# Mutating a minibinder against an ABC transporter ATP-binding protein

The target is an ABC transporter ATP-binding protein, possibly one domain of it. The site is a largely hydrophobic stretch of helices, loops and a short strand, studded with arginines. The binder has 67 residues and meets it mainly through its third helix and the preceding loop.

Target sequence: MSMLLSMQNLSKAFGGLEVVRELSFDVPERTATALIGPNGAGKTTVFNLISGVYPVTSGSIRFRGSDIVNLPSRYRIKRGIARSFQNIRLIPRLSVIDNLLIGQHVTLTRPFDVMRPFRLVRDHEWICAAKAELSAFGLGQYADEPVGLLPYGIRKRVDLIRATLSSPSVLMLDEPAAGLNASETRELHSHLDILKDRGVTLLVIEHDMQFIRSVCEKIVVLNFGCKIAEGSFDQVRTDEQVREAYLGVEQAA

Starting binder: MSPAEKEMKKLLDEAKKYFDAKDYDKALKKASEAIKVFEESDDAFNEDAVYNLYNVYYYLLMIARAR

Computed backbone of the complex, before any changes:
């Protein structure tokens, strides 16, 4: 089993407050790994450390065996670490296809050539790739629709296509099922299954246990910046430290 | 907000102003400078930076269609 990402004694402190504490875990290639825990456990900070939003305090992050802690965020994306944020920020007045085209240009355009690719690409390769992707995920009928007119669940899946058009090695997802009804969640699950079948590795922050159970093969549980459990859904669900961490947060409220 | 995010947002706002005034040459210059700020920065690639960058490319697309 190849490990696409490996966090090794990863720590992050803000003004002396340790938010992530010597955290070690691996993300196996071609799987979905969930990162879960109570609010304030350090989950979003771990995503920000992997994506390069925050510098590490100590430890390492290995991507395909190479340490990336000193690699700027924009180059981690070009190396194949993609991220979809909780809040969708597509341009509502533009069509689905134009939003996808903009995403393609973000990864490929040099400053002095910014206008040329738009004129050339409109006719061929990038539009064809974007339309093919939309069709593959059952969204082809929306290609020419303004994004702002689409249901929220469809917009989330368009944003996933935007994030994965570059064929990333790993896609990091921050609460992808948040705000979705049951039908929309099933469609999202099917979308993520297709991505996994294509070899995309998923790293997911979620709180919806049914979604995690159905999508994720491995679960890592954080509490107060430390890993307290790791394993399958069934192993984690019955872990006493996990239960105590969630029960303690609820009772302290 | 990082220094690069602040500068990119300023340039985006200027590009919008020139575009609305139909000064497409100045709009293009400001949008291109915004891209260069992002491409040359070591600053974080967070949600707001992504959205501002997408809006810069929106104006590039609109300028291309207007010319």
């Amino acid at each position: 089993m190849s490990m696409l990402l490996s966090m090794q004694n990863l720590s992050k402190a803000f003004g002396g407050l340790e938010v992530v504490r010597e955290l070690s875990f691996d993300v196996p290639e071609r799987t979905a790994t969930a990162l879960i825990g109570p609010n304030g456990a350090g989950k979003t900070t771990v995503f920000n450390l992997i994506s390069g939003v925050y510098p590490v305090t100590s430890g390492s992050i290995r991507f395909r065996g190479s340490d990336i802690v000193n690699l700027p965020s924009r180059y981690r994306i070009k190396r194949g670490i993609a991220r979809s944020f909780q809040n969708i920020r597509l341009i509502p007045r533009l069509s689905v296809i134009d939003n996808l085209l903009i995403g393609q240009h973000v990864t490929l355009t040099r400053p002095f050539d910014v206008m040329r690719p738009f004129r050339l690409v409109r006719d061929h390769e990038w539009i064809c790739a974007a339309k093919a992707e939309l069709s593959a995920f059952g969204l082809g009928q929306y290609a020419d629709e303004p994004v702002g007119l689409l249901p929220y669940g469809i917009r989330k899946r368009v944003d996933l296509i935007r994030a994965t058009l570059s064929s990333p090695s790993v896609l990091m997802l921050d609460e992808p099922a948040a705000g979705l009804n049951a039908s929309e969640t099933r469609e999202l699950h099917s979308h993520l299954d297709i991505l996994k079948d294509r070899g995309v590795t998923l790293l997911v922050i979620e709180h919806d246990m049914q979604f995690i159970r159905s999508v994720c093969e491995k679960i890592v549980v954080l509490n107060f910046g430390c890993k307290i459990a790791e394993g399958s859904f069934d192993q984690v669900r019955t872990d006493e430290q996990v239960r105590e961490a969630y029960l303690g947060v609820e009772q302290a409220a | 907000m990082s220094p690069a995010e602040k500068e990119m947002k300023k340039l985006l706002d200027e590009a919008k102003k020139y575009f609305d005034a139909k000064d497409y040459d100045k709009a293009l210059k400001k949008a291109s400078e915004a891209i260069k700020v992002f491409e040359e920065s070591d600053d974080a690639f967070n949600e707001d930076a992504v959205y501002n960058l997408y809006n810069v490319y929106y104006y590039l697309l609109m300028i291309a269609r207007a010319r």

Every structure and binding change here comes from computation, not from experiment. Each mutant is made from the best design so far, the incumbent, and compared with it.

## The third helix and its flanking loops

Should the binder carry Tyr54 to Arg, its affinity is predicted to fall. Tyr54 packs against the target's Ile102, Gly103, Val106 and Arg162, and hydrogen-bonds to that arginine. The mutant has no reliable pose, but a positive charge probably suits neither the hydrophobic patch nor the neighbouring Arg162.

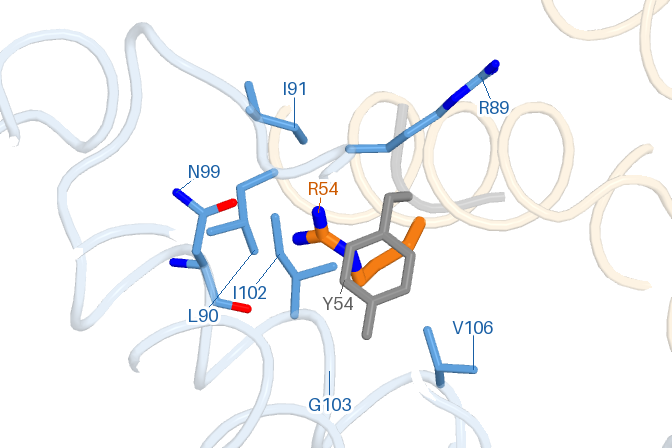
Tyr54 to Arg, laid onto the earlier pose near target Ile102, Gly103 and Val106, with the old side chain gray, the new one orange and target residues blue. Dashes in these pictures mark polar contacts in a single prediction; some don't hold up in repeat predictions, and the text doesn't count them.

With Phe45 to Lys in place, the binder is predicted to bind worse. Phe45, in the loop, rests on target Ile77, and the mutant cannot be placed with confidence. Lysine likely gives up that hydrophobic contact while bringing charge to an already basic region.

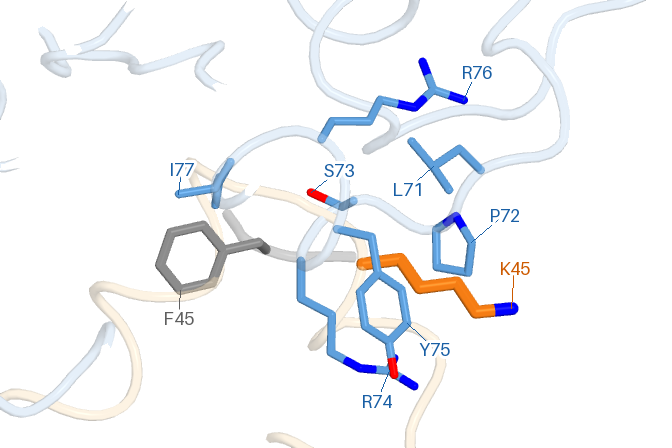
Phe45 to Lys, laid onto the earlier pose near target Arg74, Arg76 and Ile77.

Leu60 to Ala is expected to weaken binding. The leucine lies against the target's Val114 and Met115. The mutant's pose is uncertain, though a lone methyl group is probably too short to cover them.

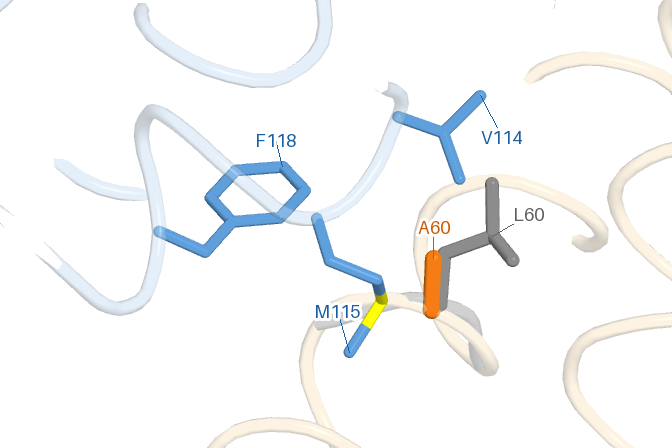
Leu60 to Ala, with target Val114, Met115 and Phe118.

The binder bearing Ser41 to Asp is predicted to stick less well than the incumbent. Ser41 hydrogen-bonds through its backbone to target Arg74. An acid might seem a natural partner, yet no dependable pose emerges; perhaps aspartate disturbs the loop's shape.

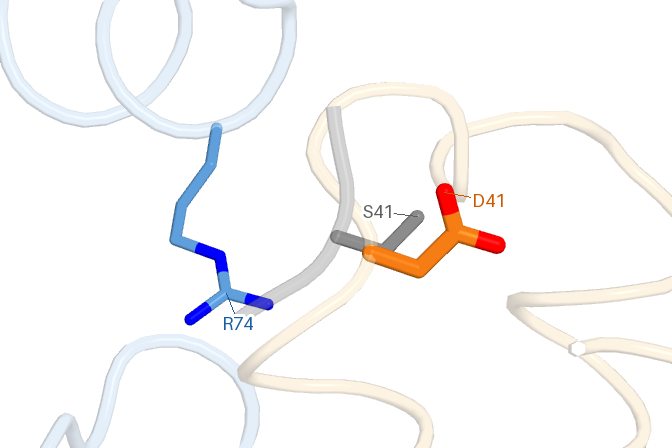
Ser41 to Asp, with target Arg74.

Arg67 to Leu is modelled to make a looser binder. The binder's terminal arginine only grazes target Arg119, and the mutant finds no convincing placement. So marginal a contact does not explain the loss.

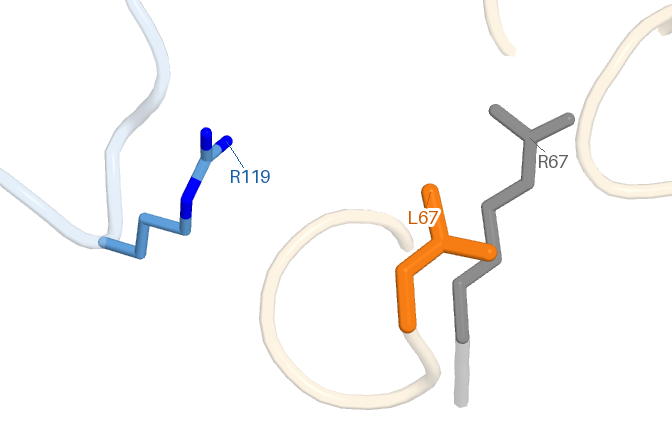
Arg67 to Leu, with target Arg119.

## The tyrosines of the third helix

With Tyr51 to Trp, the binder is expected to bind more tightly. Tyrosine packs only on target Arg89, whereas tryptophan also reaches Leu90 and Ile91. Elsewhere, binder Asp42 gains target Pro72, and binder Tyr54 loses its Gly103 contact and its hydrogen bond to Arg162. The broader ring's hydrophobic coverage seems to outweigh those losses. This mutant becomes the incumbent.

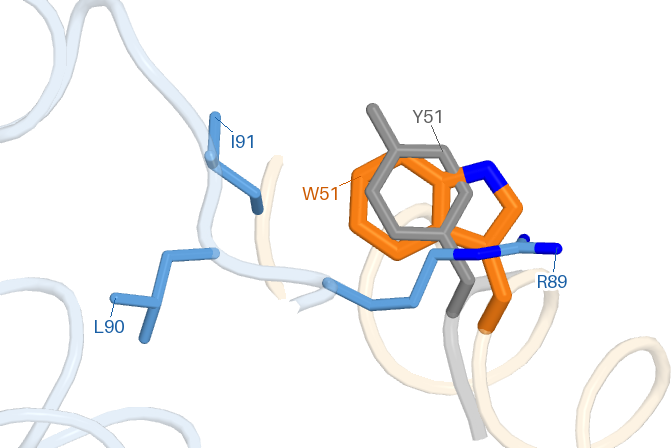
Tyr51 to Trp, with target Arg89, Leu90 and Ile91.

Should the binder carry Tyr54 to Lys, its predicted affinity drops sharply. The tyrosine here contacts target Ile102, Val106 and Arg162, while the lysine mutant has no trustworthy pose. As with arginine, the likely trouble is a cation replacing a ring beside hydrophobic and positive groups.

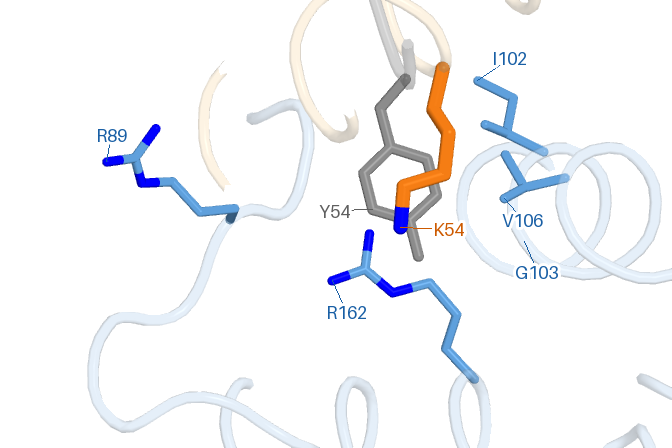
Tyr54 to Lys, laid onto the earlier pose near target Ile102, Val106 and Arg162.

With Tyr57 to Met in place, the binder is predicted to bind about the same. Methionine keeps the target's Ile102 and His105 but lets go of Val106. Binder Asn46 picks up target Val53, while binder Ser41 and Asp42 lose their links to target Arg74, and Asp42 leaves Pro72. A flexible hydrophobic chain apparently can substitute for this ring, but the incumbent stays.

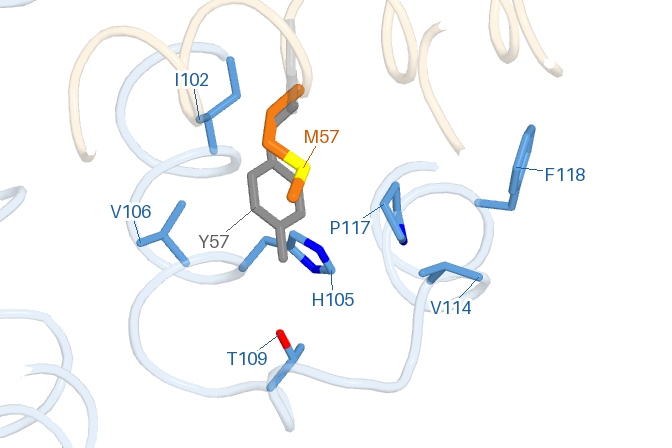
Tyr57 to Met, with target Ile102, His105 and Val106.

## The first helix, the third helix and the loop near target Arg74

Lys16 to Glu is expected to improve binding. Neither residue, on the first helix, makes lasting contact with the target. Elsewhere, binder Ile35 gains target Val114, and the backbones of binder Phe38 and Asp43 bond to target Arg74. Binder Asp42 loses target Pro72 and its Arg74 salt bridge, and binder Leu60 loses Met115. A more negative binder may suit this arginine-rich site, but no direct contact explains the gain. Glu16 joins Trp51 in the incumbent.

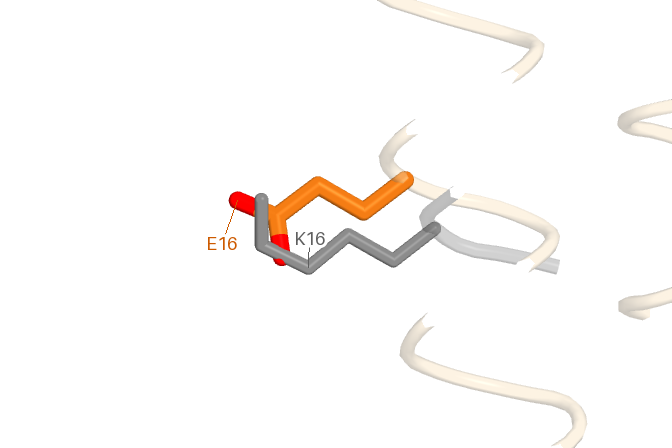
Lys16 to Glu, with no target residue near enough to draw.

The binder bearing Tyr54 to Arg, now on this background, is predicted to stick far less well than the incumbent. Here Tyr54 again touches target Ile102, Gly103, Val106 and Arg162, with the hydrogen bond restored. Arginine once more gives no credible pose, suggesting that the mismatch is local and survives changes elsewhere.

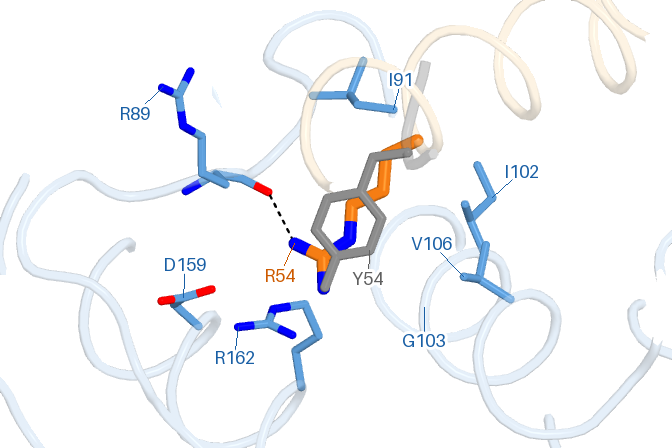
Tyr54 to Arg, with target Ile102, Gly103, Val106 and Arg162.

Ala64 to Trp is modelled to make a much looser binder. The alanine just brushes the target's Phe118 and Arg119, and the mutant's placement is unresolved. A light contact need not mean spare room, and the large ring may crowd this target loop.

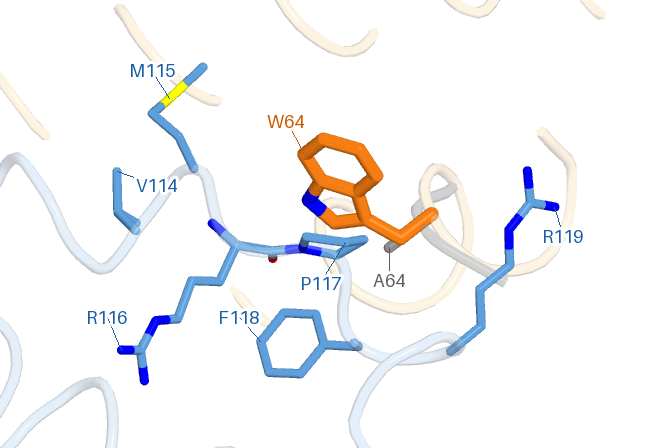
Ala64 to Trp, with target Phe118 and Arg119.

With Ser41 to Tyr, the binder is expected to bind less tightly. Serine's backbone bond to target Arg74 disappears, and tyrosine finds no stable partner. Binder Phe38 and Asp43 also lose Arg74, and binder Ile35 loses Val114. New packing of binder Asp42 on target Pro72, and of binder Ala44 on Arg74 and Ile77, apparently fails to compensate. Like aspartate, tyrosine may unsettle the loop.

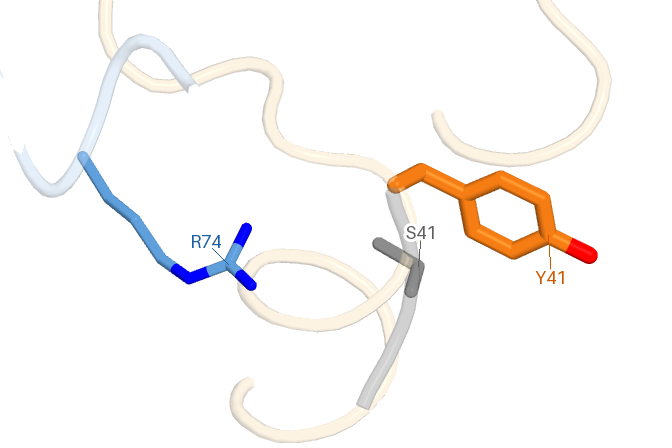
Ser41 to Tyr, with target Arg74.

Should the binder carry Tyr57 to Trp, its affinity is predicted to fall steeply. Both rings pack on target Ile102, His105, Val106 and Val114, and only the backbone bond from binder Asp43 to target Arg74 is lost. The contacts do not account for so large a drop. Since methionine is tolerated, the rigid bulk of tryptophan may simply fit poorly.

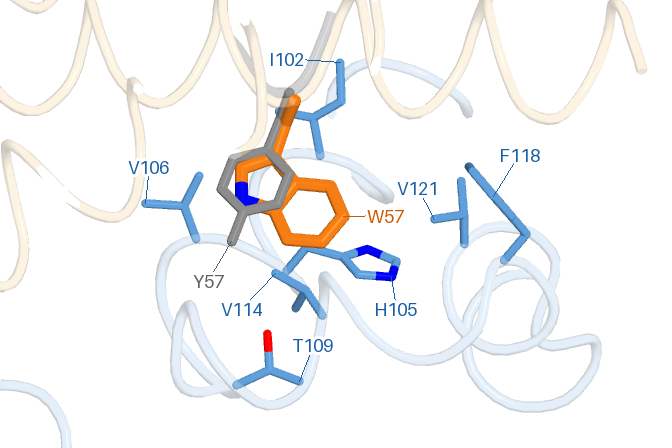
Tyr57 to Trp, with target Ile102, His105, Val106 and Val114.

## Glutamates on the second and third helices

With Glu39 to Ala in place, the binder is predicted to bind better. Glutamate forms a salt bridge with target Arg74, whereas alanine packs on target Pro111. Binder Asp42 takes over the salt bridge, binder Ala44 gains target Ile77, and binder Phe45 gains Ser51. The backbone bonds to Arg74 from binder Phe38, Ser41 and Asp43 all go. The gain may come from added packing while the arginine keeps an acidic partner. Ala39 is carried forward.

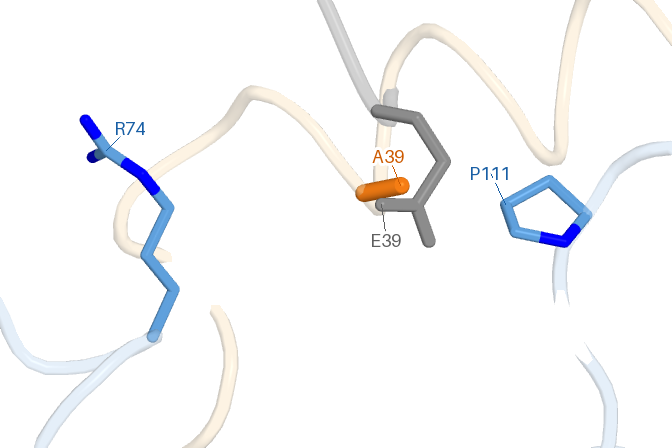
Glu39 to Ala, with target Arg74 and Pro111.

Glu40 to Asn is expected to weaken binding. Glutamate only skims target Arg74, asparagine holds no persistent contact, and binder Leu28 loses target Met115. Removing negative charge near an arginine could matter, though the contacts leave the cause unclear.

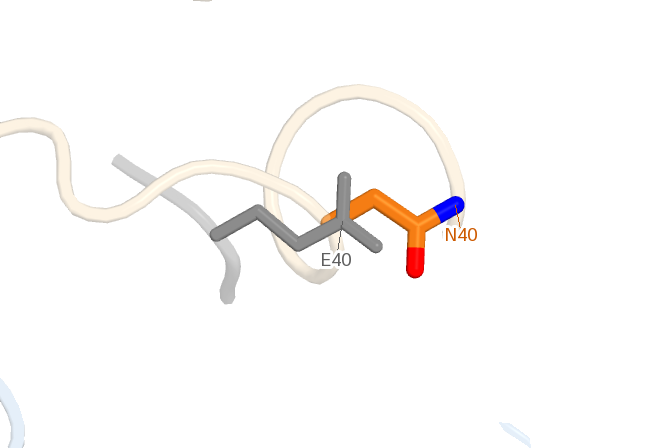
Glu40 to Asn, with no target residue near enough to draw.

The binder bearing Glu47 to His is predicted to stick about as well as the incumbent. Both residues pack on target Phe85 and Arg89. Histidine gives up the salt bridge to Arg89 but adds packing on target Asn87 and a hydrogen bond to its backbone. The trade seems even, and Glu47 stays.

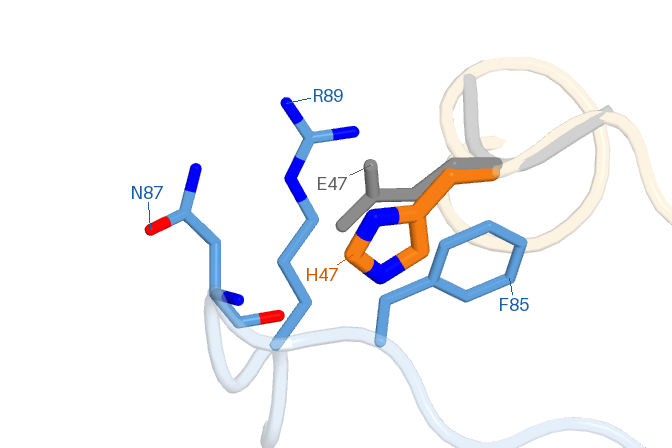
Glu47 to His, with target Phe85, Asn87 and Arg89.

## What the target wants from a binder

The best design carries Lys16 to Glu, Glu39 to Ala and Tyr51 to Trp. It is predicted to bind far better than the starting binder, with a confidently modelled interface.

Final binder: MSPAEKEMKKLLDEAEKYFDAKDYDKALKKASEAIKVFAESDDAFNEDAVWNLYNVYYYLLMIARAR

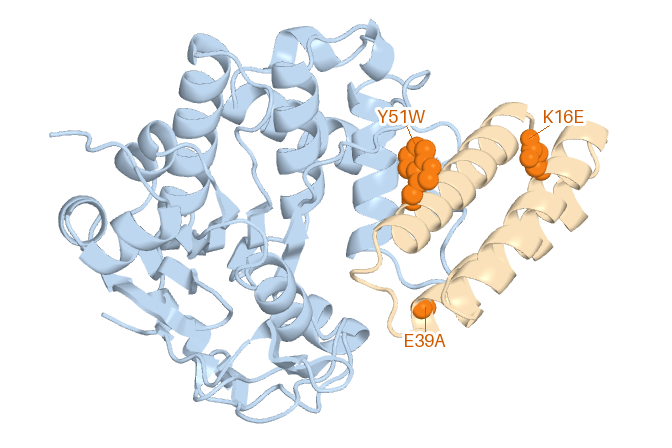
The final complex, with the target pale blue, the binder pale orange and the mutated side chains as orange spheres.

The predictions favor a hydrophobic face on the binder's third helix. Trp51 covers target Arg89, Leu90 and Ile91, and Tyr54 sits against target Ile102, Val106 and Arg162. Position 57 takes tyrosine or methionine beside target Ile102 and His105, while Leu60 covers target Val114, Met115 and Phe118. Binder Leu53, Tyr58 and Leu61 extend this face but are untested. Outside that helix, Phe45 packs around target Ile77, and a small Ala39 meets target Pro111.

Charged partners complete the modelled interface: binder Asp42 with target Arg74, binder Glu47 and Asp48 with target Arg89, and binder Arg65 with target Asp98. Histidine serves about equally at 47. Glutamate is favored at 16 and 40, and arginine at 67, for reasons the contacts do not settle.

The predictions argue against positive side chains at binder positions 45 and 54, tryptophan at 57 or 64, shrinking Leu60 to alanine, and replacing Ser41 with aspartate or tyrosine.